Minibinder design against a Xanthomonadales phage tail assembly chaperone

A glutamine stands out from one helix at this site, beside a stretch of glycines that leaves the helical surface low and open. The target was a phage tail assembly chaperone from Xanthomonadales, possibly a single domain of it, and the binder was a helical protein of 91 residues. All structures were modelled, and computation rather than experiment decided whether a mutation strengthened, weakened or maintained binding.

Target sequence: MFKIEPNPTFPATITVVGQGREQTLEVVYKHHTLEEYEALLNDIHEGRKTAIEAALELTESWNADMELSAETLDRLQKVQPGCVGLIIGAFGQELMVARKGN

Starting binder: MKKVEKWLRENLEKLTELIAKAFDYGKGKEAYDYITSHFSQEEVVDFLEEAFKEDPAKMALIEYLKETKKPGVAAFLFLYYIGNFLQKLSQ

The two are predicted to dock like this:
Amino acid sequence: MFKIEPNPTFPATITVVGQGREQTLEVVYKHHTLEEYEALLNDIHEGRKTAIEAALELTESWNADMELSAETLDRLQKVQPGCVGLIIGAFGQELMVARKGN
Amino acid sequence: MKKVEKWLRENLEKLTELIAKAFDYGKGKEAYDYITSHFSQEEVVDFLEEAFKEDPAKMALIEYLKETKKPGVAAFLFLYYIGNFLQKLSQ
């Protein structure tokens, strides 16, 4: 059966390179429309939302060795600069691919 | 296109830090302005299209970046793609 409504979550894999290593981060994203994603990015740009807040809105769970939370994302920003931004941007890639795949 | 790649390679560490701060601490406008003071968005995007032409997922989002009228979206995606290229170089 073809489903018009999207699944409430979907998986993604993010490649992170740094500190002389390459790791993959498996995430489960919550579904959002393109309009919702655009509003999120604009909120970051205008200073109404932090990167951590945005990542939490997009992400249901991950396979990191700590539970997903504002505290663990703050730790991630400090030890792997830019990685929270990769999580946010990779959602956009998945959104565009999923739309083409429908 | 050759000039953009050379500049990115010569400034790898500086740009990597700049983009990380842009993402993590809301400095996206500053990072965008710095990069576009050296090369126009169009010049950099043309380079990124060539760099990622074999990656359909990245190409789909680049096409969206070129079409969007929303400055915050454009700036974020622009920096996201430069960051991805710099990450490739650091391997």

The binder's fifth helix lay across the site, presenting Val73, Phe76 and Tyr80, with its first and fourth helices on the flanks. Each variant carried mutations in the binder and was compared with the parent sequence, the best design up to that point.

Variant 1. V73L with F76W ranked far worse. In the parent, binder Val73 had rested against target Glu38 and Leu41, and binder Phe76 against target Leu41, Ile88 and Gly89. The variant could not be placed on the target with confidence, so its contacts were unknown. Enlarging two neighbors on the same helical face may have overfilled the space around the target's Leu41.

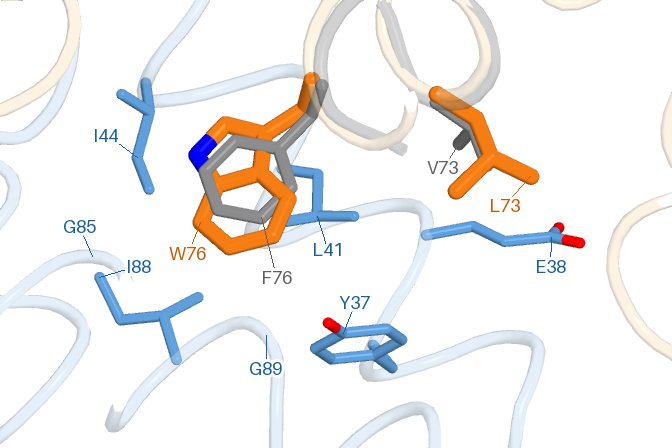
V73L and F76W near target Glu38, Leu41, Ile88 and Gly89, with old side chains in gray, new ones in orange and target residues in blue. The close-ups each come from a single predicted structure, whose polar contacts are dashed; the description keeps to bonds found in a majority of the models.

Variant 2. L77P ranked worse. Leu77, in the binder's fifth helix, had only grazed target Tyr37 and Leu41. Proline sat closer against Leu41, but binder Val73 lost that same partner, and binder Lys70 lost its salt bridge to target Glu38. Proline cannot donate a backbone hydrogen bond, and it probably distorted the helix.

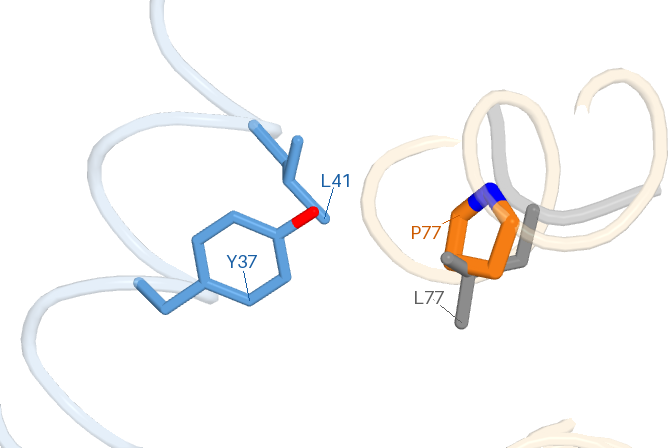
L77P beside target Tyr37 and Leu41.

Variant 3. A60K left the ranking about the same. Ala60, on the binder's fourth helix, had brushed target Met96 and Lys100, and lysine brushed only Met96. The position appeared exposed enough to take a long, charged side chain without gain or penalty.

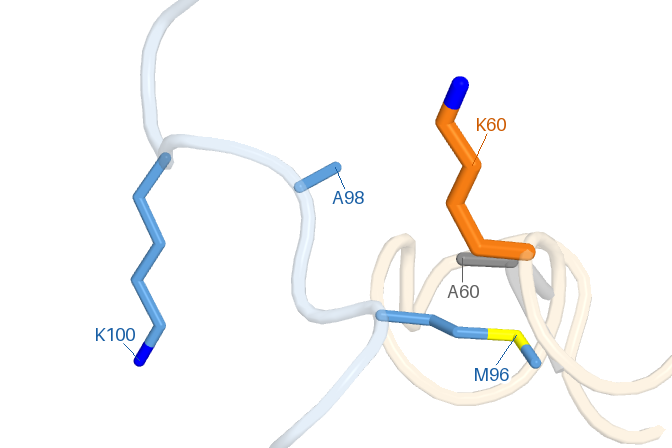
A60K near target Met96 and Lys100.

Variant 4. G83F ranked far better and became the parent sequence. Gly83, in the binder's fifth helix, had made no lasting contact, whereas phenylalanine lay against target Gly82 and Leu86. Binder Phe23 also gained contact with target Gly82. A glycine on the target leaves room for a flat ring to approach the backbone, so the mutation probably filled a vacant hydrophobic space. Removing a glycine may also have steadied the binder's helix.

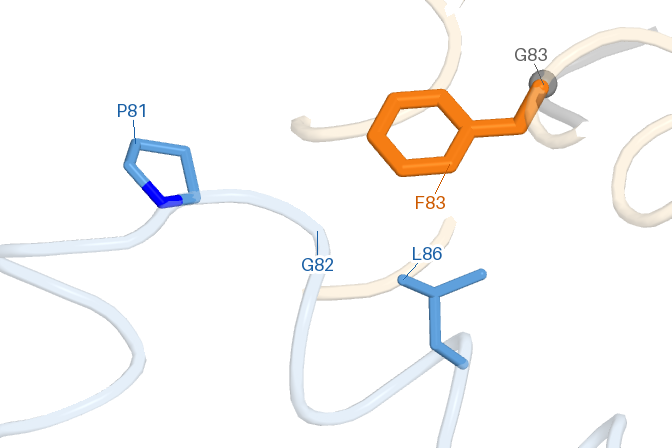
G83F with target Pro81, Gly82 and Leu86.

Variant 5. The pair L77W and S90T ranked worse. Tryptophan reached target Tyr37, Gly89 and Gly92, where the leucine had made only glancing contacts. Binder Thr90, like the serine before it, scarcely met target Val17. Meanwhile binder Leu61 lost target Gly92, and binder Phe76 lost target Gly85. The large ring may have crowded its neighbors, though its effect was not separated from that of S90T.

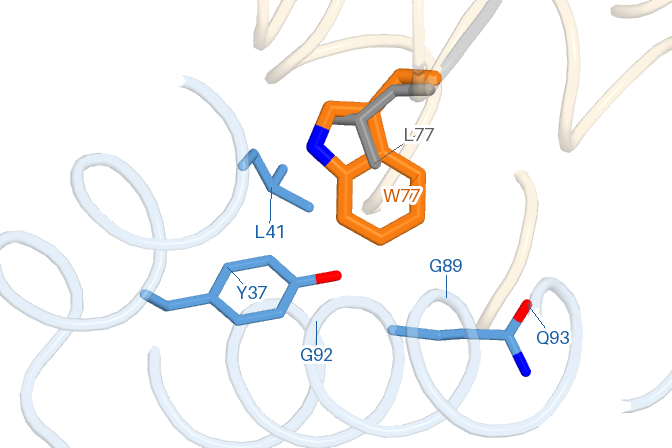
L77W among target Tyr37, Leu41, Gly89 and Gly92.

Variant 6. With Y80N the design ranked far worse. Binder Tyr80 had covered target Leu86 and Gly89 while hydrogen-bonding to Gln93, the site's prominent glutamine. Asparagine only skimmed these residues, and binder Phe76 and Ala57 each lost a contact too. A short amide seemed a poor substitute for a ring that covered the low helical surface and carried a hydroxyl to its polar edge.

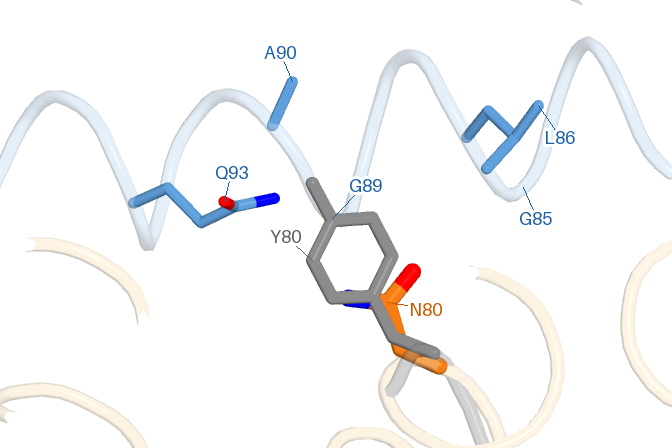
Y80N facing target Leu86, Gly89 and Gln93.

Variant 7. F76M together with F83Y ranked worse. Binder Phe76 had spanned target Leu41, Gly85 and Ile88, but methionine settled against Ile44 instead. Binder Tyr83 kept the phenylalanine's contacts and added a hydrogen bond to the backbone of target Pro81, while binder Gly72 lost its backbone hydrogen bond to target Asn42. Losing the ring that bridged two target helices was a plausible cause, although neither mutation was tried alone.

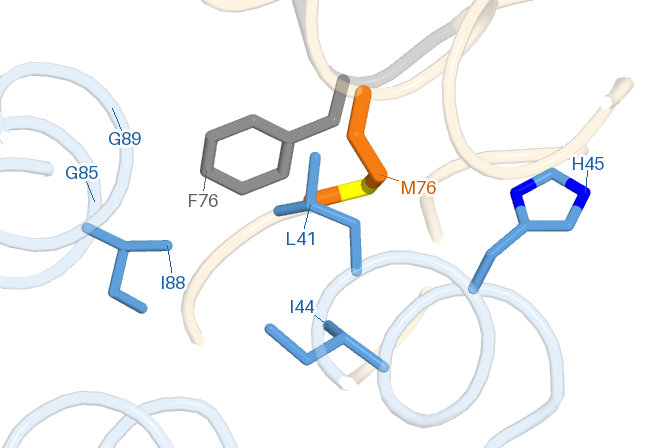
F76M near target Leu41, Ile44, Gly85 and Ile88.

Variant 8. L61T with F76L also ranked worse. Leu61, on the binder's fourth helix, had leaned on target Gly92, Gln93 and Met96, which threonine hardly reached. Binder Leu76 kept target Leu41 and picked up Ile44, but gave up Gly85 and Ile88. Both smaller side chains withdrew from the target's glycine-rich helix, and either could have accounted for the decline.

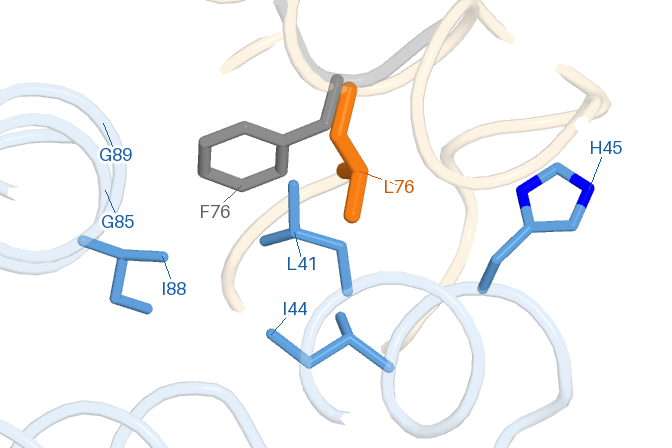
F76L near target Leu41, Ile44, Gly85 and Ile88.

Variant 9. D24N and A57S made no appreciable difference to the ranking. Asp24, on the binder's first helix, had hydrogen-bonded to target Gln77. Asparagine stayed against that residue and bonded to the backbone of target Gln77 and Gly82, suggesting that a negative charge was not essential here. Binder Ser57 touched target Gln93 more lightly than alanine had.

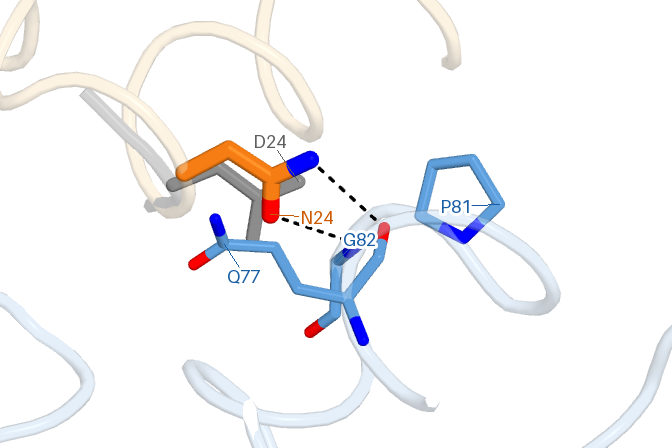
D24N beside target Gln77, Pro81 and Gly82.

Variant 10. K2S with G72A ranked better, and both mutations entered the parent sequence. Binder position 2 made no stable contact as either lysine or serine. Gly72, near the start of the binder's fifth helix, had offered a backbone hydrogen bond to target Asn42, whereas alanine fitted against Asn42 and His45. A methyl group could both fill a small gap and favor the helix, but a contribution from K2S could not be excluded.

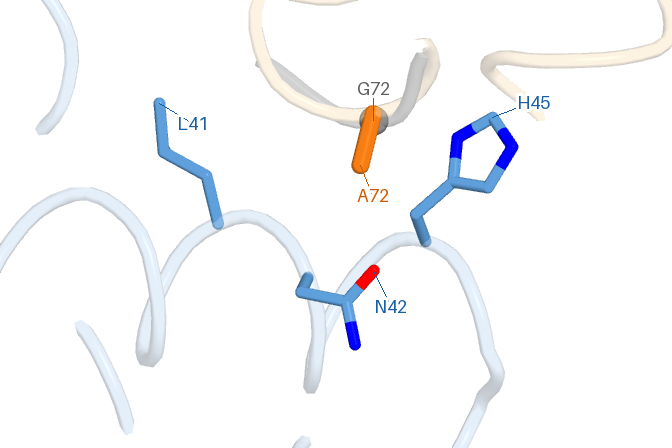
G72A with target Leu41, Asn42 and His45.

Variant 11. A60L ranked level with the parent. Binder Ala60 by now lay against target Met96 and Lys100, and leucine added Val97. Binder Leu61 and Tyr64 also gained contacts, with target Met96 and Glu38 respectively. Extra hydrophobic contact at this edge apparently counted for little.

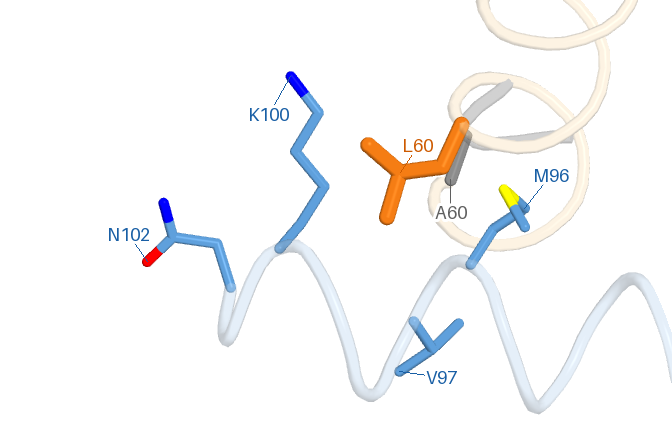
A60L near target Met96, Val97 and Lys100.

Variant 12. Y80N, made in the updated parent, ranked worse. The binder's tyrosine had covered target Leu86, Gly89 and Ala90 and hydrogen-bonded to Gln93. Asparagine lost the bond and retained only faint contacts, and binder Phe23 and Phe76 slipped off target Gly82 and Gly85. The intervening mutations had not made the ring dispensable.

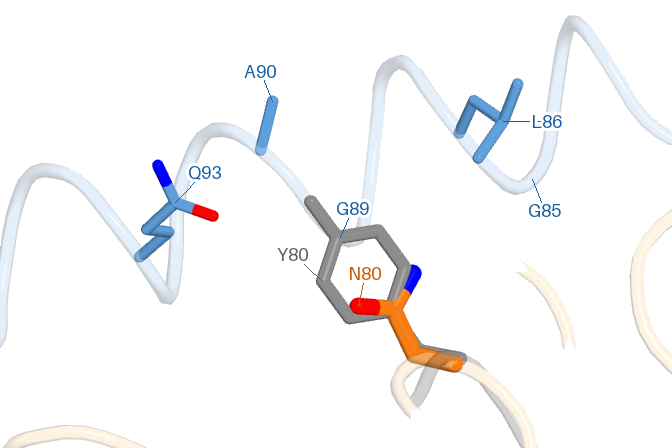
Y80N facing target Leu86, Gly89, Ala90 and Gln93.

Variant 13. Combining L61F with Y80N gave a design that ranked far worse. Binder Phe61 reached target Leu34, Gly92 and Met96, where leucine had rested on Gln93. This time binder Asn80 did hydrogen-bond to target Gln93 and met Gly89, but it left Leu86 and Ala90 uncovered. That suggested the hydrogen bond could not stand in for the tyrosine ring.

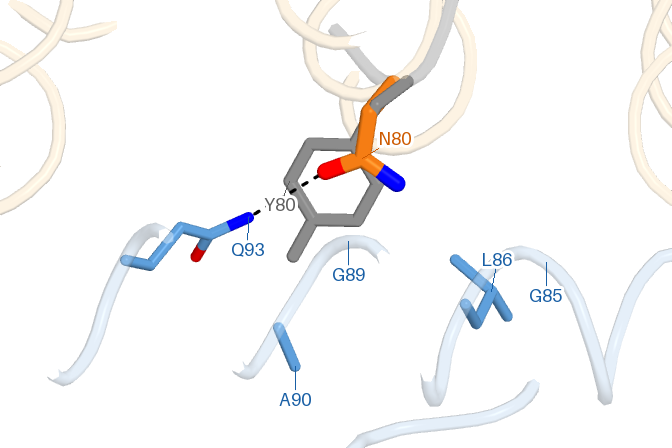
Y80N near target Leu86, Gly89, Ala90 and Gln93, in the variant that also carried L61F.

Variant 14. L61F alone ranked about the same as the parent. Phenylalanine kept the leucine's contact with target Gln93 and added Gly92 and Met96, while binder Phe76 lost target Gly85. Position 61 therefore tolerated a ring, which pointed to Y80N as the main liability in the previous variant.

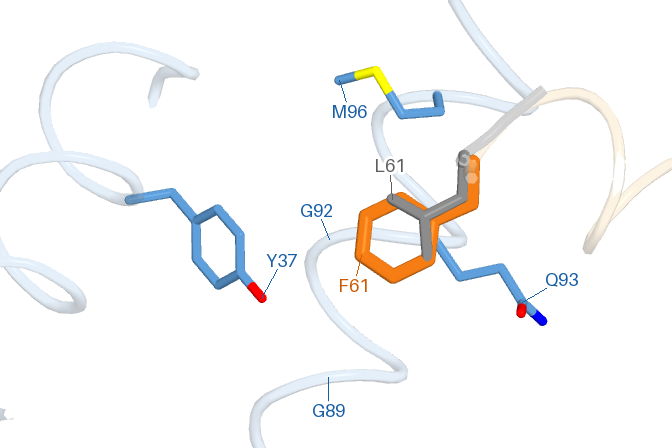
L61F beside target Gly92, Gln93 and Met96.

Variant 15. Pairing A60L with L61F left the ranking essentially unchanged. Binder Leu60 met target Val97 and Lys100, giving up the alanine's contact with Met96, while binder Phe61 spread from target Gln93 onto Gly92 and Met96. Two individually neutral enlargements on the fourth helix remained neutral together.

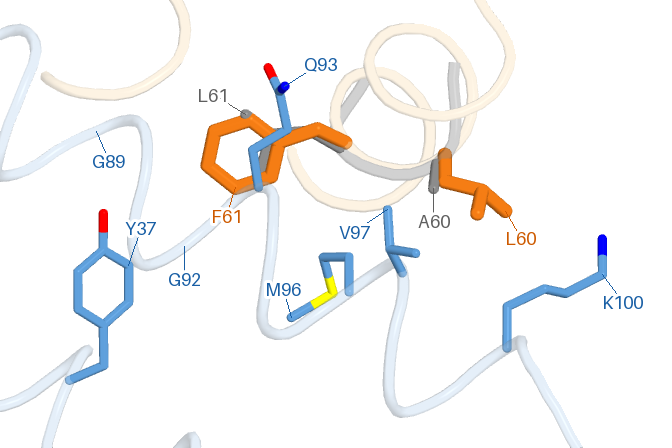
A60L and L61F along target Gly92, Gln93, Met96, Val97 and Lys100.

Variant 16. A20W with A72H ranked worse. Tryptophan on the binder's first helix touched only target Pro81, as alanine had. Binder His72 kept the contacts with target Asn42 and His45 and added a hydrogen bond to Asn42, while binder Ala57 and Phe76 lost target Gln93 and Gly85. The contacts gave no clear explanation, though either bulky residue may have fitted poorly where alanine had sufficed.

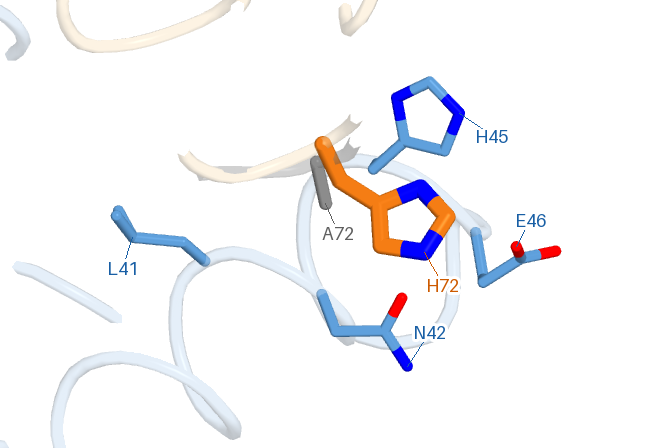
A72H with target Leu41, Asn42 and His45.

Variant 17. G28I with Y81L ranked better and was carried forward as the parent sequence. Gly28, in the binder's second helix, had been out of contact, and isoleucine just grazed target Ile44 and His45. Binder position 81 had no consistent partner before or after. Binder Glu67 gained a salt bridge to target Arg99, while binder Phe76 lost target Gly85 and Gly89. These shifts did not readily explain the gain, which may have come from better packing within the binder.

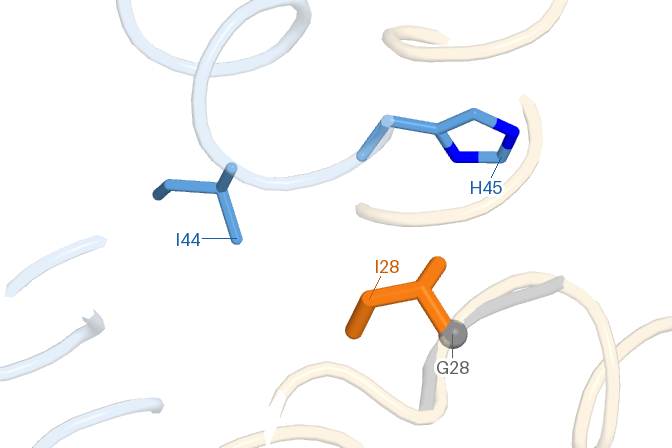
G28I near target Ile44 and His45.

Variant 18. A60E with E67Y ranked on a par with the parent. Binder Glu60 exchanged the alanine's contact with target Met96 for a salt bridge to Lys100. Binder Tyr67 gave up the salt bridge to target Arg99 and found no replacement. The two changes may have cancelled, or these exposed charge pairs may simply have mattered little.

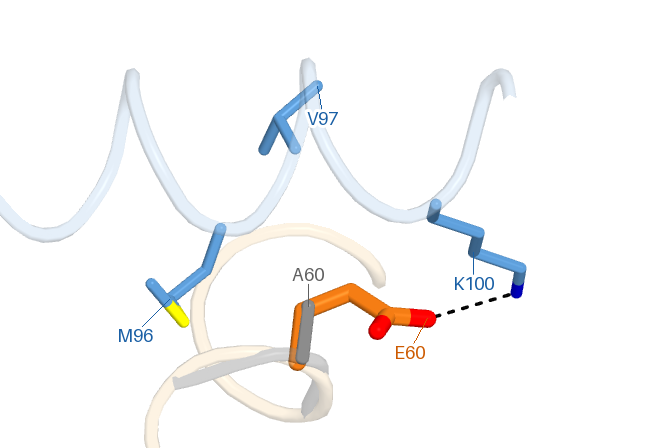
A60E near target Met96, Val97 and Lys100.

The best design overall was variant 17, which carried K2S, G28I, G72A, Y81L and G83F. It ranked far better than the starting binder, and its interface was predicted with confidence.

Final binder: MSKVEKWLRENLEKLTELIAKAFDYGKIKEAYDYITSHFSQEEVVDFLEEAFKEDPAKMALIEYLKETKKPAVAAFLFLYLIFNFLQKLSQ

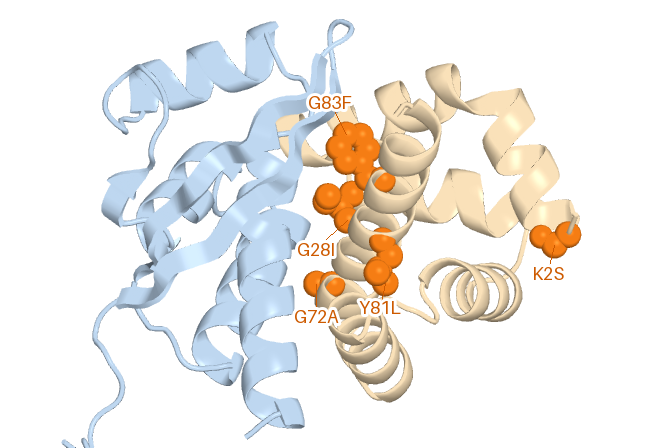
The final complex, with the target in pale blue, the binder in pale orange and side chains that differ from the start as orange spheres.

The predictions favored a row of aromatic residues along the binder's fifth helix, lying across the target's glycine-rich surface. Binder Phe83 against target Gly82 and Leu86 gave the clearest gain. Binder Tyr80 covered target Leu86 and Gly89 and hydrogen-bonded to Gln93, and every variant with asparagine there ranked lower. Binder Phe76 bridged target Leu41 and Ile88, and all its replacements fared worse, though always alongside a second mutation. At the start of that helix, the favored design kept compact side chains, with Ala72 against target Asn42 and His45, and Val73 against target Glu38 and Leu41.

Around this core, the models accepted leucine or phenylalanine at binder position 61, aspartate or asparagine at 24, and small, hydrophobic or charged residues at 60. Binder Tyr64 and Lys70 supplied polar partners for target Glu38, and binder Gln87 and Gln91 hydrogen-bonded to the target's strands, but these were never varied. The predictions argued against proline at binder position 77 and, less conclusively, against extra bulk at 20, 72, 73, 76 and 77. They favored covering the open surface over the target's glycines with well-fitted rings, and showed little reward for adding contacts at the rim.